Minibinder design against a Vibrio DUF2254 family protein

The target is a DUF2254 family protein from Vibrio, possibly a single domain of it.

Target sequence: QDPRFGLVVLAEIASRALSPAVNDNGTVIDVLGRSIRALSLWGELISQQPTKTRFPRLFVPSLNCQDLFDDVFLPIAHDGAAQLQVQVRLQKALLALSSMHPKLFSAPATKLSEKALELTLTQHFTEDEKHQLAQLSNQVTDPKTRR

Starting binder sequence: NDEDEKEEMEEVIKILRKMERKAKSPDQALLVAILAYQYIKQAKDEELKEELKEIYQKALRRLKEKIEEEEEE

Modelled complex:
């Protein structure tokens, strides 16, 4: 068992940036941005189903997208639970990934969005801030259409 | 079966090593680290798990290097 080889680097970078002594929300936003781009690259590789690919086994169902999302985003959701800017950016990241690759990312994005919103319930957000976060989360989790 | 899973993991390792060597941006290096970590959790063979850990560490070093290159530009 070696939990230190996980996405500890991302979590440590985000946790240090969220430290009150450092006050570096910019670093957390950068980590989120890089994570979005990395997962988008992976989603593009999977979605194209290329006739000639260098990644034949990466599309095997053994890779769990929920675990991937949890490892990348959940530490940020926890450490930034009291910071509106972090929570807004996280919900927007989940929406973007779900929109770009819905078959791959919609389910894990939905679960992460709900968990992140739940973490904010014990925080001291204003009613307007709570409404903003709930509306963003609804965009991630809402069934789009019954047409 | 276990033999098929080991063969699949060996192929994954070859792909990840190549991806790590060719990563030119922080985003590409980060992707390699994320994928390597996921396969470390699944690996049953200790030798293959150690190879995946090596790839993971190399990807993190490359990520740091590429981020520093962006900041200097």
């Amino acid at each position: 068992q070696d939990p230190r080889f996980g996405l500890v680097v991302l979590a440590e970078i985000a946790s240090r940036a969220l430290s009150p002594a450092v006050n570096d929300n910019g670093t957390v936003i950068d980590v989120l941005g890089r994570s979005i781009r990395a997962l988008s690259l992976w989603g593009e590789l999977i979605s194209q189903q290329p006739t000639k690919t260098r990644f034949p086994r990466l599309f095997v169902p053994s890779l769990n997208c929920q675990d991937l999302f949890d490892d990348v985003f959940l530490p940020i959701a926890h450490d930034g639970a009291a910071q509106l800017q972090v929570q807004v950016r996280l919900q927007k990241a989940l929406l973007a990934l779900s929109s770009m690759h819905p078959k791959l990312f919609s389910a894990p994005a939905t679960k992460l969005s709900e968990k992140a919103l739940e973490l904010t319930l014990t925080q001291h957000f204003t009613e307007d801030e709570k409404h903003q976060l709930a509306q963003l989360s609804n965009q991630v989790t809402d069934p789009k259409t019954r047409r | 079966n276990d033999e098929d899973e080991k063969e699949e993991m060996e192929e994954v390792i070859k792909i990840l090593r190549k991806m790590e060597r060719k990563a030119k941006s922080p985003d590409q290096a980060l992707l390699v680290a994320i994928l390597a970590y996921q396969y470390i959790k699944q690996a049953k063979d200790e030798e293959l798990k150690e190879e995946l850990k090596e790839i993971y560490q190399k990807a993190l070093r490359r990520l740091k290097e590429k981020i520093e290159e962006e900041e200097e530009e």

All structures and effects on binding are a prediction model's presumably reasonable guesses, not measurements.

The first trial swaps binder glutamine 38 to arginine, and predicted affinity rises sharply relative to the starting design. Gln38, in helix 2, rests against target Leu63 and Leu68 and hydrogen bonds to Asp71. Arginine keeps the leucine contacts and forms salt bridges with target Asp67 and Asp71. Matching a positive charge to this acidic patch probably explains the gain, though the binder also shifts position. This variant becomes the reference, the design on which further swaps are made.

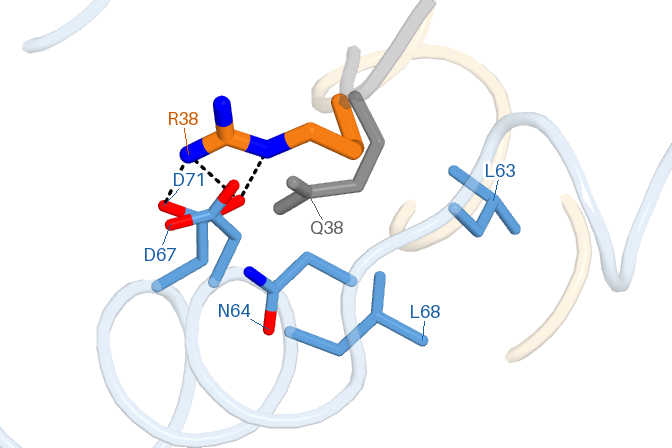
Glutamine 38 to arginine, with the old side chain gray, the new one orange, and target residues including Leu63, Asp67, Leu68 and Asp71 blue. Here and below, any dashes link polar atoms that lie close in one sampled model; a bond that most other predictions lack is treated as absent in the text.

Next come binder leucine 35 to valine and lysine 64 to glutamate. In terms of predicted binding, the pair is neither a gain nor a loss. Leu35 in helix 2 sits against target Trp42 and Leu68, while the shorter valine only grazes Trp42 and Leu63. In helix 3, position 64 loses a faint contact with target Arg16. These losses appear tolerable, and the reference stays.

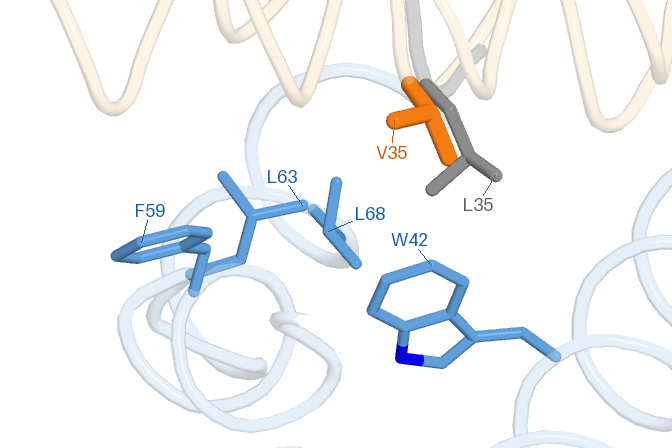
Leucine 35 to valine, beside target Trp42, Leu63 and Leu68.

Binder leucine 30 to glutamate is tried with tyrosine 56 to glutamate. I'd call this a heavy loser for predicted binding. Leu30 in helix 2 lies against target Arg34 and Ala38, and Tyr56 in helix 3 against target Phe5 and Val9. The variant cannot be placed reliably on the target. Putting charges into largely nonpolar contacts is a plausible cause, but neither swap can be singled out.

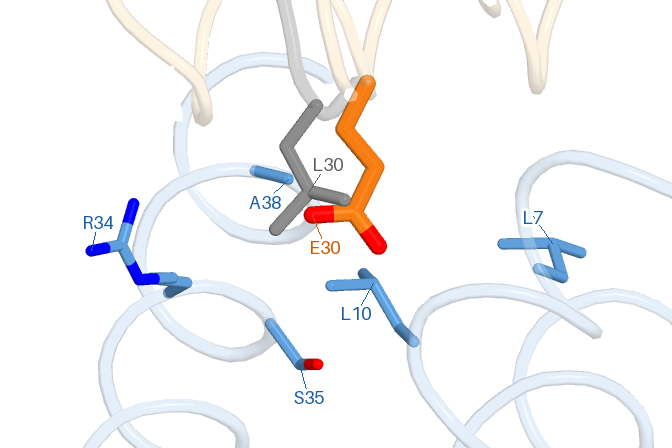
Leucine 30 to glutamate, near target Leu10, Arg34 and Ala38.

When binder tyrosine 37 to valine is introduced, the modelled complex is about as tight as before. The tyrosine reaches from helix 2 to target Phe5, Gly6, Val9 and Asp71, whereas valine makes no lasting contact. Either the ring contributes little, or a new contact between binder Leu60 and target Ile13 compensates. The reference keeps its tyrosine.

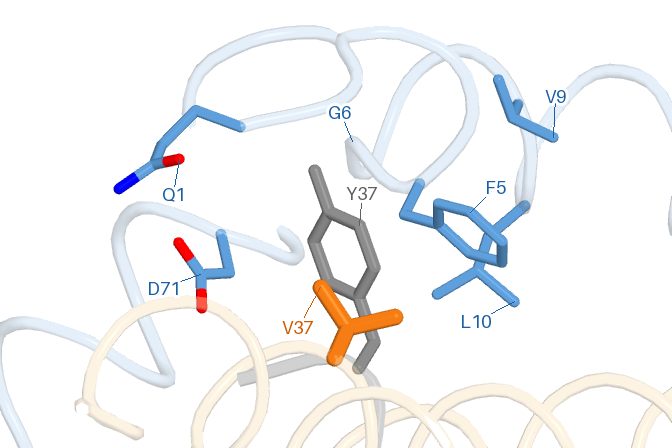
Tyrosine 37 to valine, with target Phe5, Gly6, Val9 and Asp71.

For the binder's leucine 31 to tyrosine variant, predicted affinity falls steeply relative to the reference. Leu31 in helix 2 nestles among target Ala38, Leu41 and Trp42. With tyrosine there is no dependable binding arrangement, which suggests that this hydrophobic spot cannot accommodate a large ring with a polar tip.

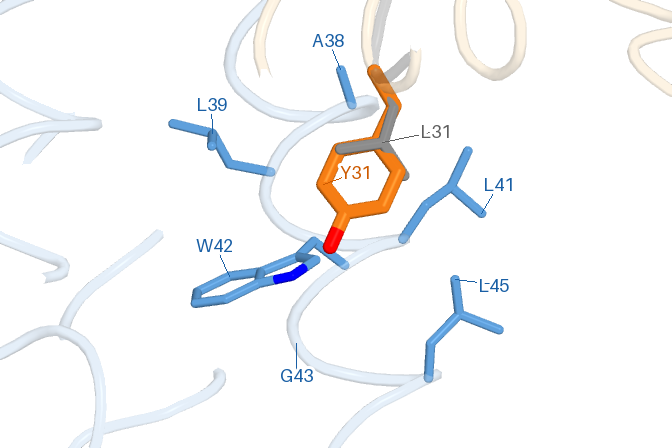
Leucine 31 to tyrosine, overlaid on the reference pose near target Ala38, Leu41 and Trp42.

The next trial combines binder valine 12 to alanine and isoleucine 15 to leucine, both in helix 1. In terms of computed binding, it improves on the reference. Position 12 gives up glancing contacts with target Leu58 and Phe59, and position 15 eases away from Phe59. Elsewhere, binder Tyr39 gains contact with target Pro61 while other contacts disappear. These changes do not readily explain the gain. Both swaps enter the reference.

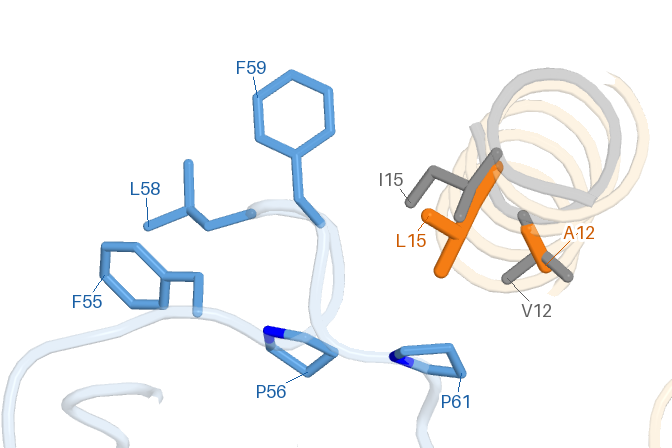
Valine 12 to alanine and isoleucine 15 to leucine, near target Leu58, Phe59 and Pro61.

I'd call the next swap, binder aspartate 4 to glutamate, neutral for predicted binding. Neither side chain engages the target consistently from this early part of helix 1, and the charge is unchanged. The reference stays as it is.

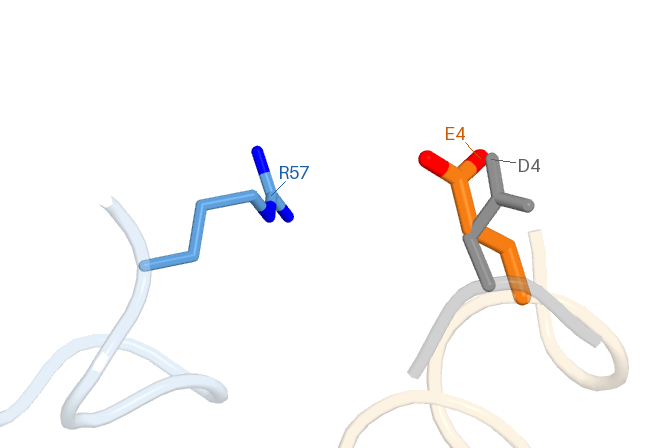
Aspartate 4 to glutamate, shown with target Arg57.

When binder leucine 30 to isoleucine, tyrosine 37 to leucine and glutamate 71 to glutamine are introduced together, the complex is predicted to be much weaker. Ile30 keeps target Arg34 but loses Leu10 and Ala38. Leu37 loses the tyrosine's hydrogen bond to the target Gly6 backbone, Gln71 in helix 3 just brushes target Leu18, and the binder shifts. Since valine was tolerated at 37, the altered branching at 30 is a reasonable suspect, though it is not tested alone.

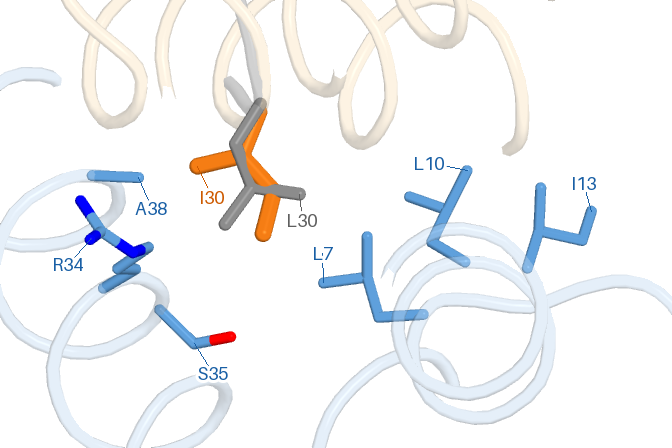
Leucine 30 to isoleucine, among target Leu10, Arg34 and Ala38.

For the binder variant with glutamate 11 to alanine, lysine 18 to arginine and aspartate 27 to glutamate, expected affinity rises. Asp27 in helix 2 forms a salt bridge with target Arg37, and the longer glutamate reaches target Arg34 as well. Ala11 and Arg18 in helix 1 make no persistent target contact. The added salt bridge is a likely contributor, but the gain belongs to the set, which is carried into the reference.

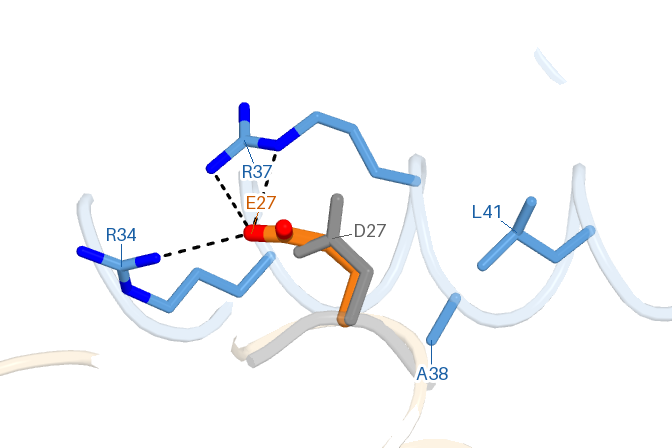
Aspartate 27 to glutamate, beside target Arg34 and Arg37.

In terms of predicted binding, binder isoleucine 34 to leucine with tyrosine 39 to leucine is a step backward. Both sit in helix 2. Position 34 still meets target Val72, while position 39 trades target Leu63 for Phe59. Binder Arg38 also loses target Leu68, and binder Leu15 loses target Leu58, so the pair may disturb the fit of other side chains.

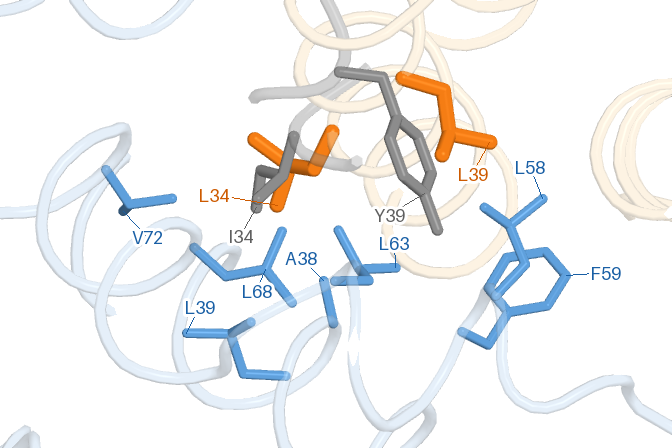
Isoleucine 34 to leucine and tyrosine 39 to leucine, with target Phe59, Leu63, Leu68 and Val72.

Binder glutamate 27 to arginine comes with leucine 35 to methionine. On the prediction, I'd call this a loser for binding by a wide margin. Glu27 pairs with target Arg34 and Arg37, and binder Leu35 leans on target Trp42 and Leu68, but the variant has no trustworthy placement. Repulsion between the new arginine and the target's arginines is plausible, although methionine may contribute.

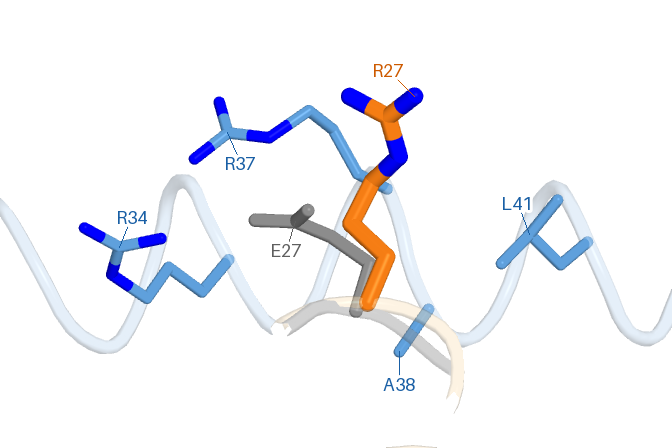
Glutamate 27 to arginine, overlaid on the reference pose near target Arg34 and Arg37.

With binder lysine 64 to leucine and glutamate 71 to methionine introduced, the modelled complex is far weaker. In the reference, these helix 3 residues lie against target Ala17 and skim target Leu18, Ser19 and Pro20, respectively. Where the variant sits is uncertain. Both swaps replace charged side chains with hydrophobic ones, but such modest contacts do not explain so large a drop.

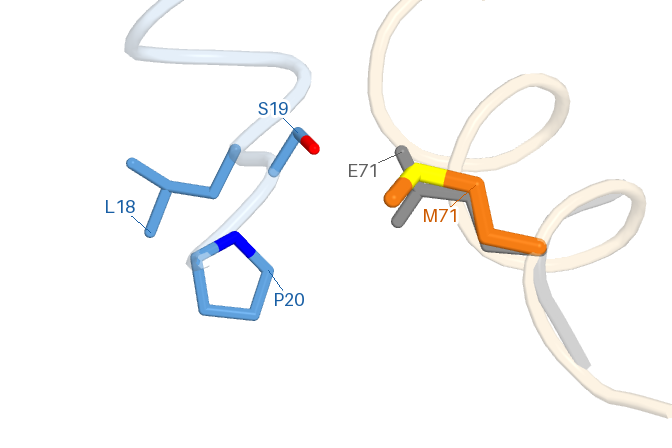
Glutamate 71 to methionine, overlaid on the reference pose by target Leu18, Ser19 and Pro20.

For the binder variant with arginine 18 to proline and isoleucine 67 to tyrosine, predicted affinity falls a long way. Ile67 in helix 3 contacts target Ala17 and Arg34. Tyrosine keeps Arg34 and hydrogen bonds to target Asp30, but loses Ala17. Pro18 stays off the target yet may distort helix 1, which would fit binder Leu15 parting from target Leu58. Either swap could be responsible.

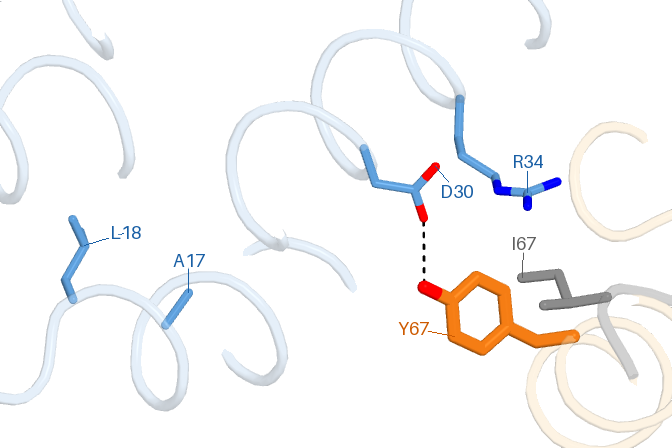
Isoleucine 67 to tyrosine, near target Ala17, Asp30 and Arg34.

In terms of expected binding, binder glutamine 57 to alanine with lysine 64 to glutamine is about level with the reference. Within helix 3, position 57 has no regular target partner before or after, and position 64 lets go of target Ala17. That contact appears dispensable. Neither swap is kept.

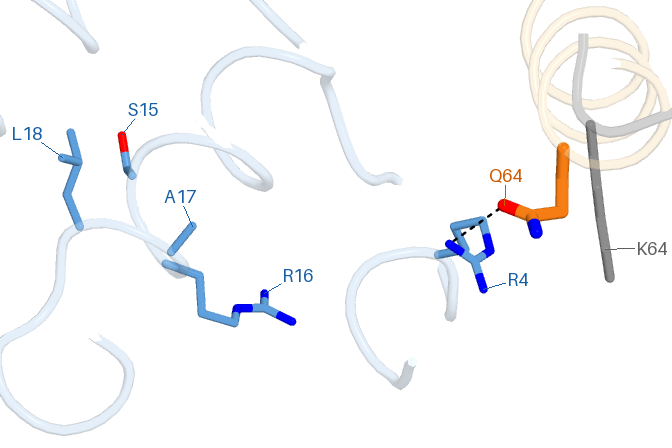
Lysine 64 to glutamine, with target Arg16, Ala17 and Leu18.

I'd call binder leucine 31 to isoleucine a loser for predicted binding. Isoleucine keeps target Ala38 and Trp42 but meets Leu39 in place of Leu41. The side chains are equal in size and both hydrophobic, so this result, together with the tyrosine trial, suggests that the site selects for shape.

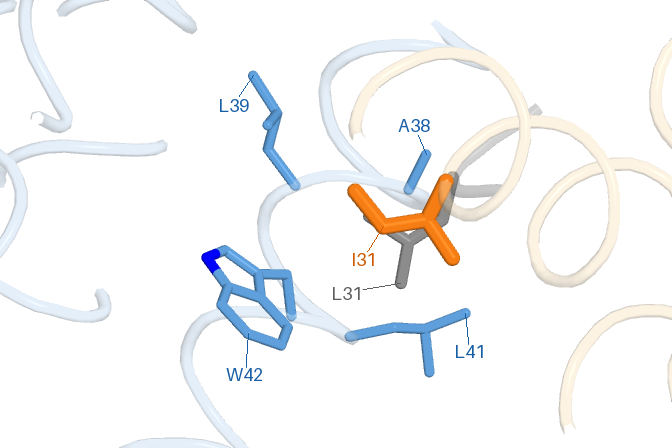
Leucine 31 to isoleucine, among target Ala38, Leu39, Leu41 and Trp42.

When binder glutamate 27 to glycine and tyrosine 56 to aspartate are introduced, the computed complex is much weaker. No reliable arrangement emerges. Glycine cannot form the salt bridges to target Arg34 and Arg37 and may loosen helix 2. Binder Tyr56 has no stable target contact in this reference, but aspartate could destabilize helix 3. The effects cannot be separated.

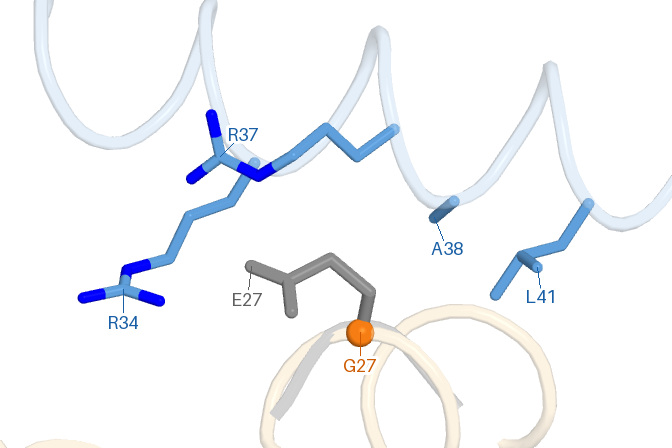
Glutamate 27 to glycine, overlaid on the reference pose beside target Arg34 and Arg37.

For the binder's leucine 30 to alanine variant, predicted affinity drops sharply. Leucine presses against target Arg34 and Ala38, whereas alanine only brushes target Leu10 and Ala38. The salt bridge from binder Lys41 to target Asp71 also disappears. This lone swap suggests that position 30 needs enough nonpolar bulk to fill its site.

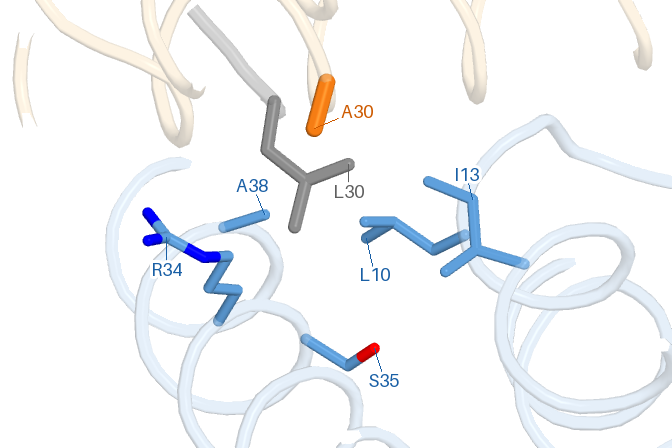
Leucine 30 to alanine, near target Leu10, Arg34 and Ala38.

In terms of modelled binding, binder arginine 38 to proline is a large step backward. Proline retains contact with target Leu68 but loses Leu63 and the salt bridges to Asp67 and Asp71. Lacking a backbone amide hydrogen, it probably also disrupts helix 2.

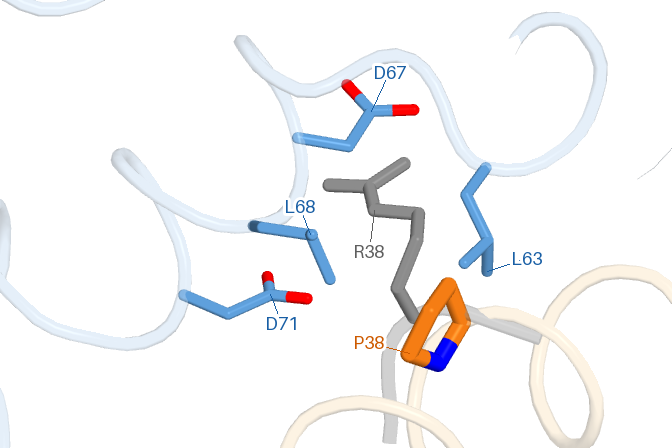
Arginine 38 to proline, with target Leu63, Asp67, Leu68 and Asp71.

The best design overall is the reference from the ninth trial, predicted to bind far better than the start. It carries glutamate 11 to alanine, valine 12 to alanine, isoleucine 15 to leucine, lysine 18 to arginine, aspartate 27 to glutamate and glutamine 38 to arginine.

Final binder sequence: NDEDEKEEMEAAIKLLRRMERKAKSPEQALLVAILAYRYIKQAKDEELKEELKEIYQKALRRLKEKIEEEEEE

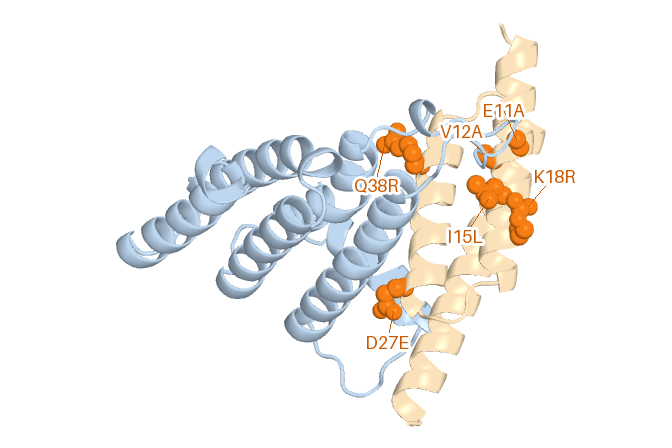
The final complex, with the target pale blue, the binder pale orange and side chains that differ from the start as orange spheres.

The predictions favor a binder whose helix 2 presents a hydrophobic face flanked by complementary charges. Arginine at binder position 38, facing target Asp67 and Asp71, is the clearest gain, and binder Lys41 also pairs with Asp71. At the other end, an acidic residue at 27, probably best as glutamate, suits target Arg34 and Arg37. Between them, leucine is favored at binder positions 30 and 31, around target Ala38 and Trp42, and binder Ile34 and Tyr39 are preferred to a pair of leucines. Binder Leu15, Leu60, Ile67 and Glu70 add contacts from the other helices, while positions 35 and 37 tolerate valine and 64 tolerates glutamate or glutamine.

The predictions argue against shrinking binder Leu30, enlarging or rebranching Leu31, and placing proline within the interface helix. Less certainly, since the evidence comes from combined swaps, they disfavor removing or reversing the charge at binder position 27, acidic residues at 30 or 56, and hydrophobic replacements at 64 and 71.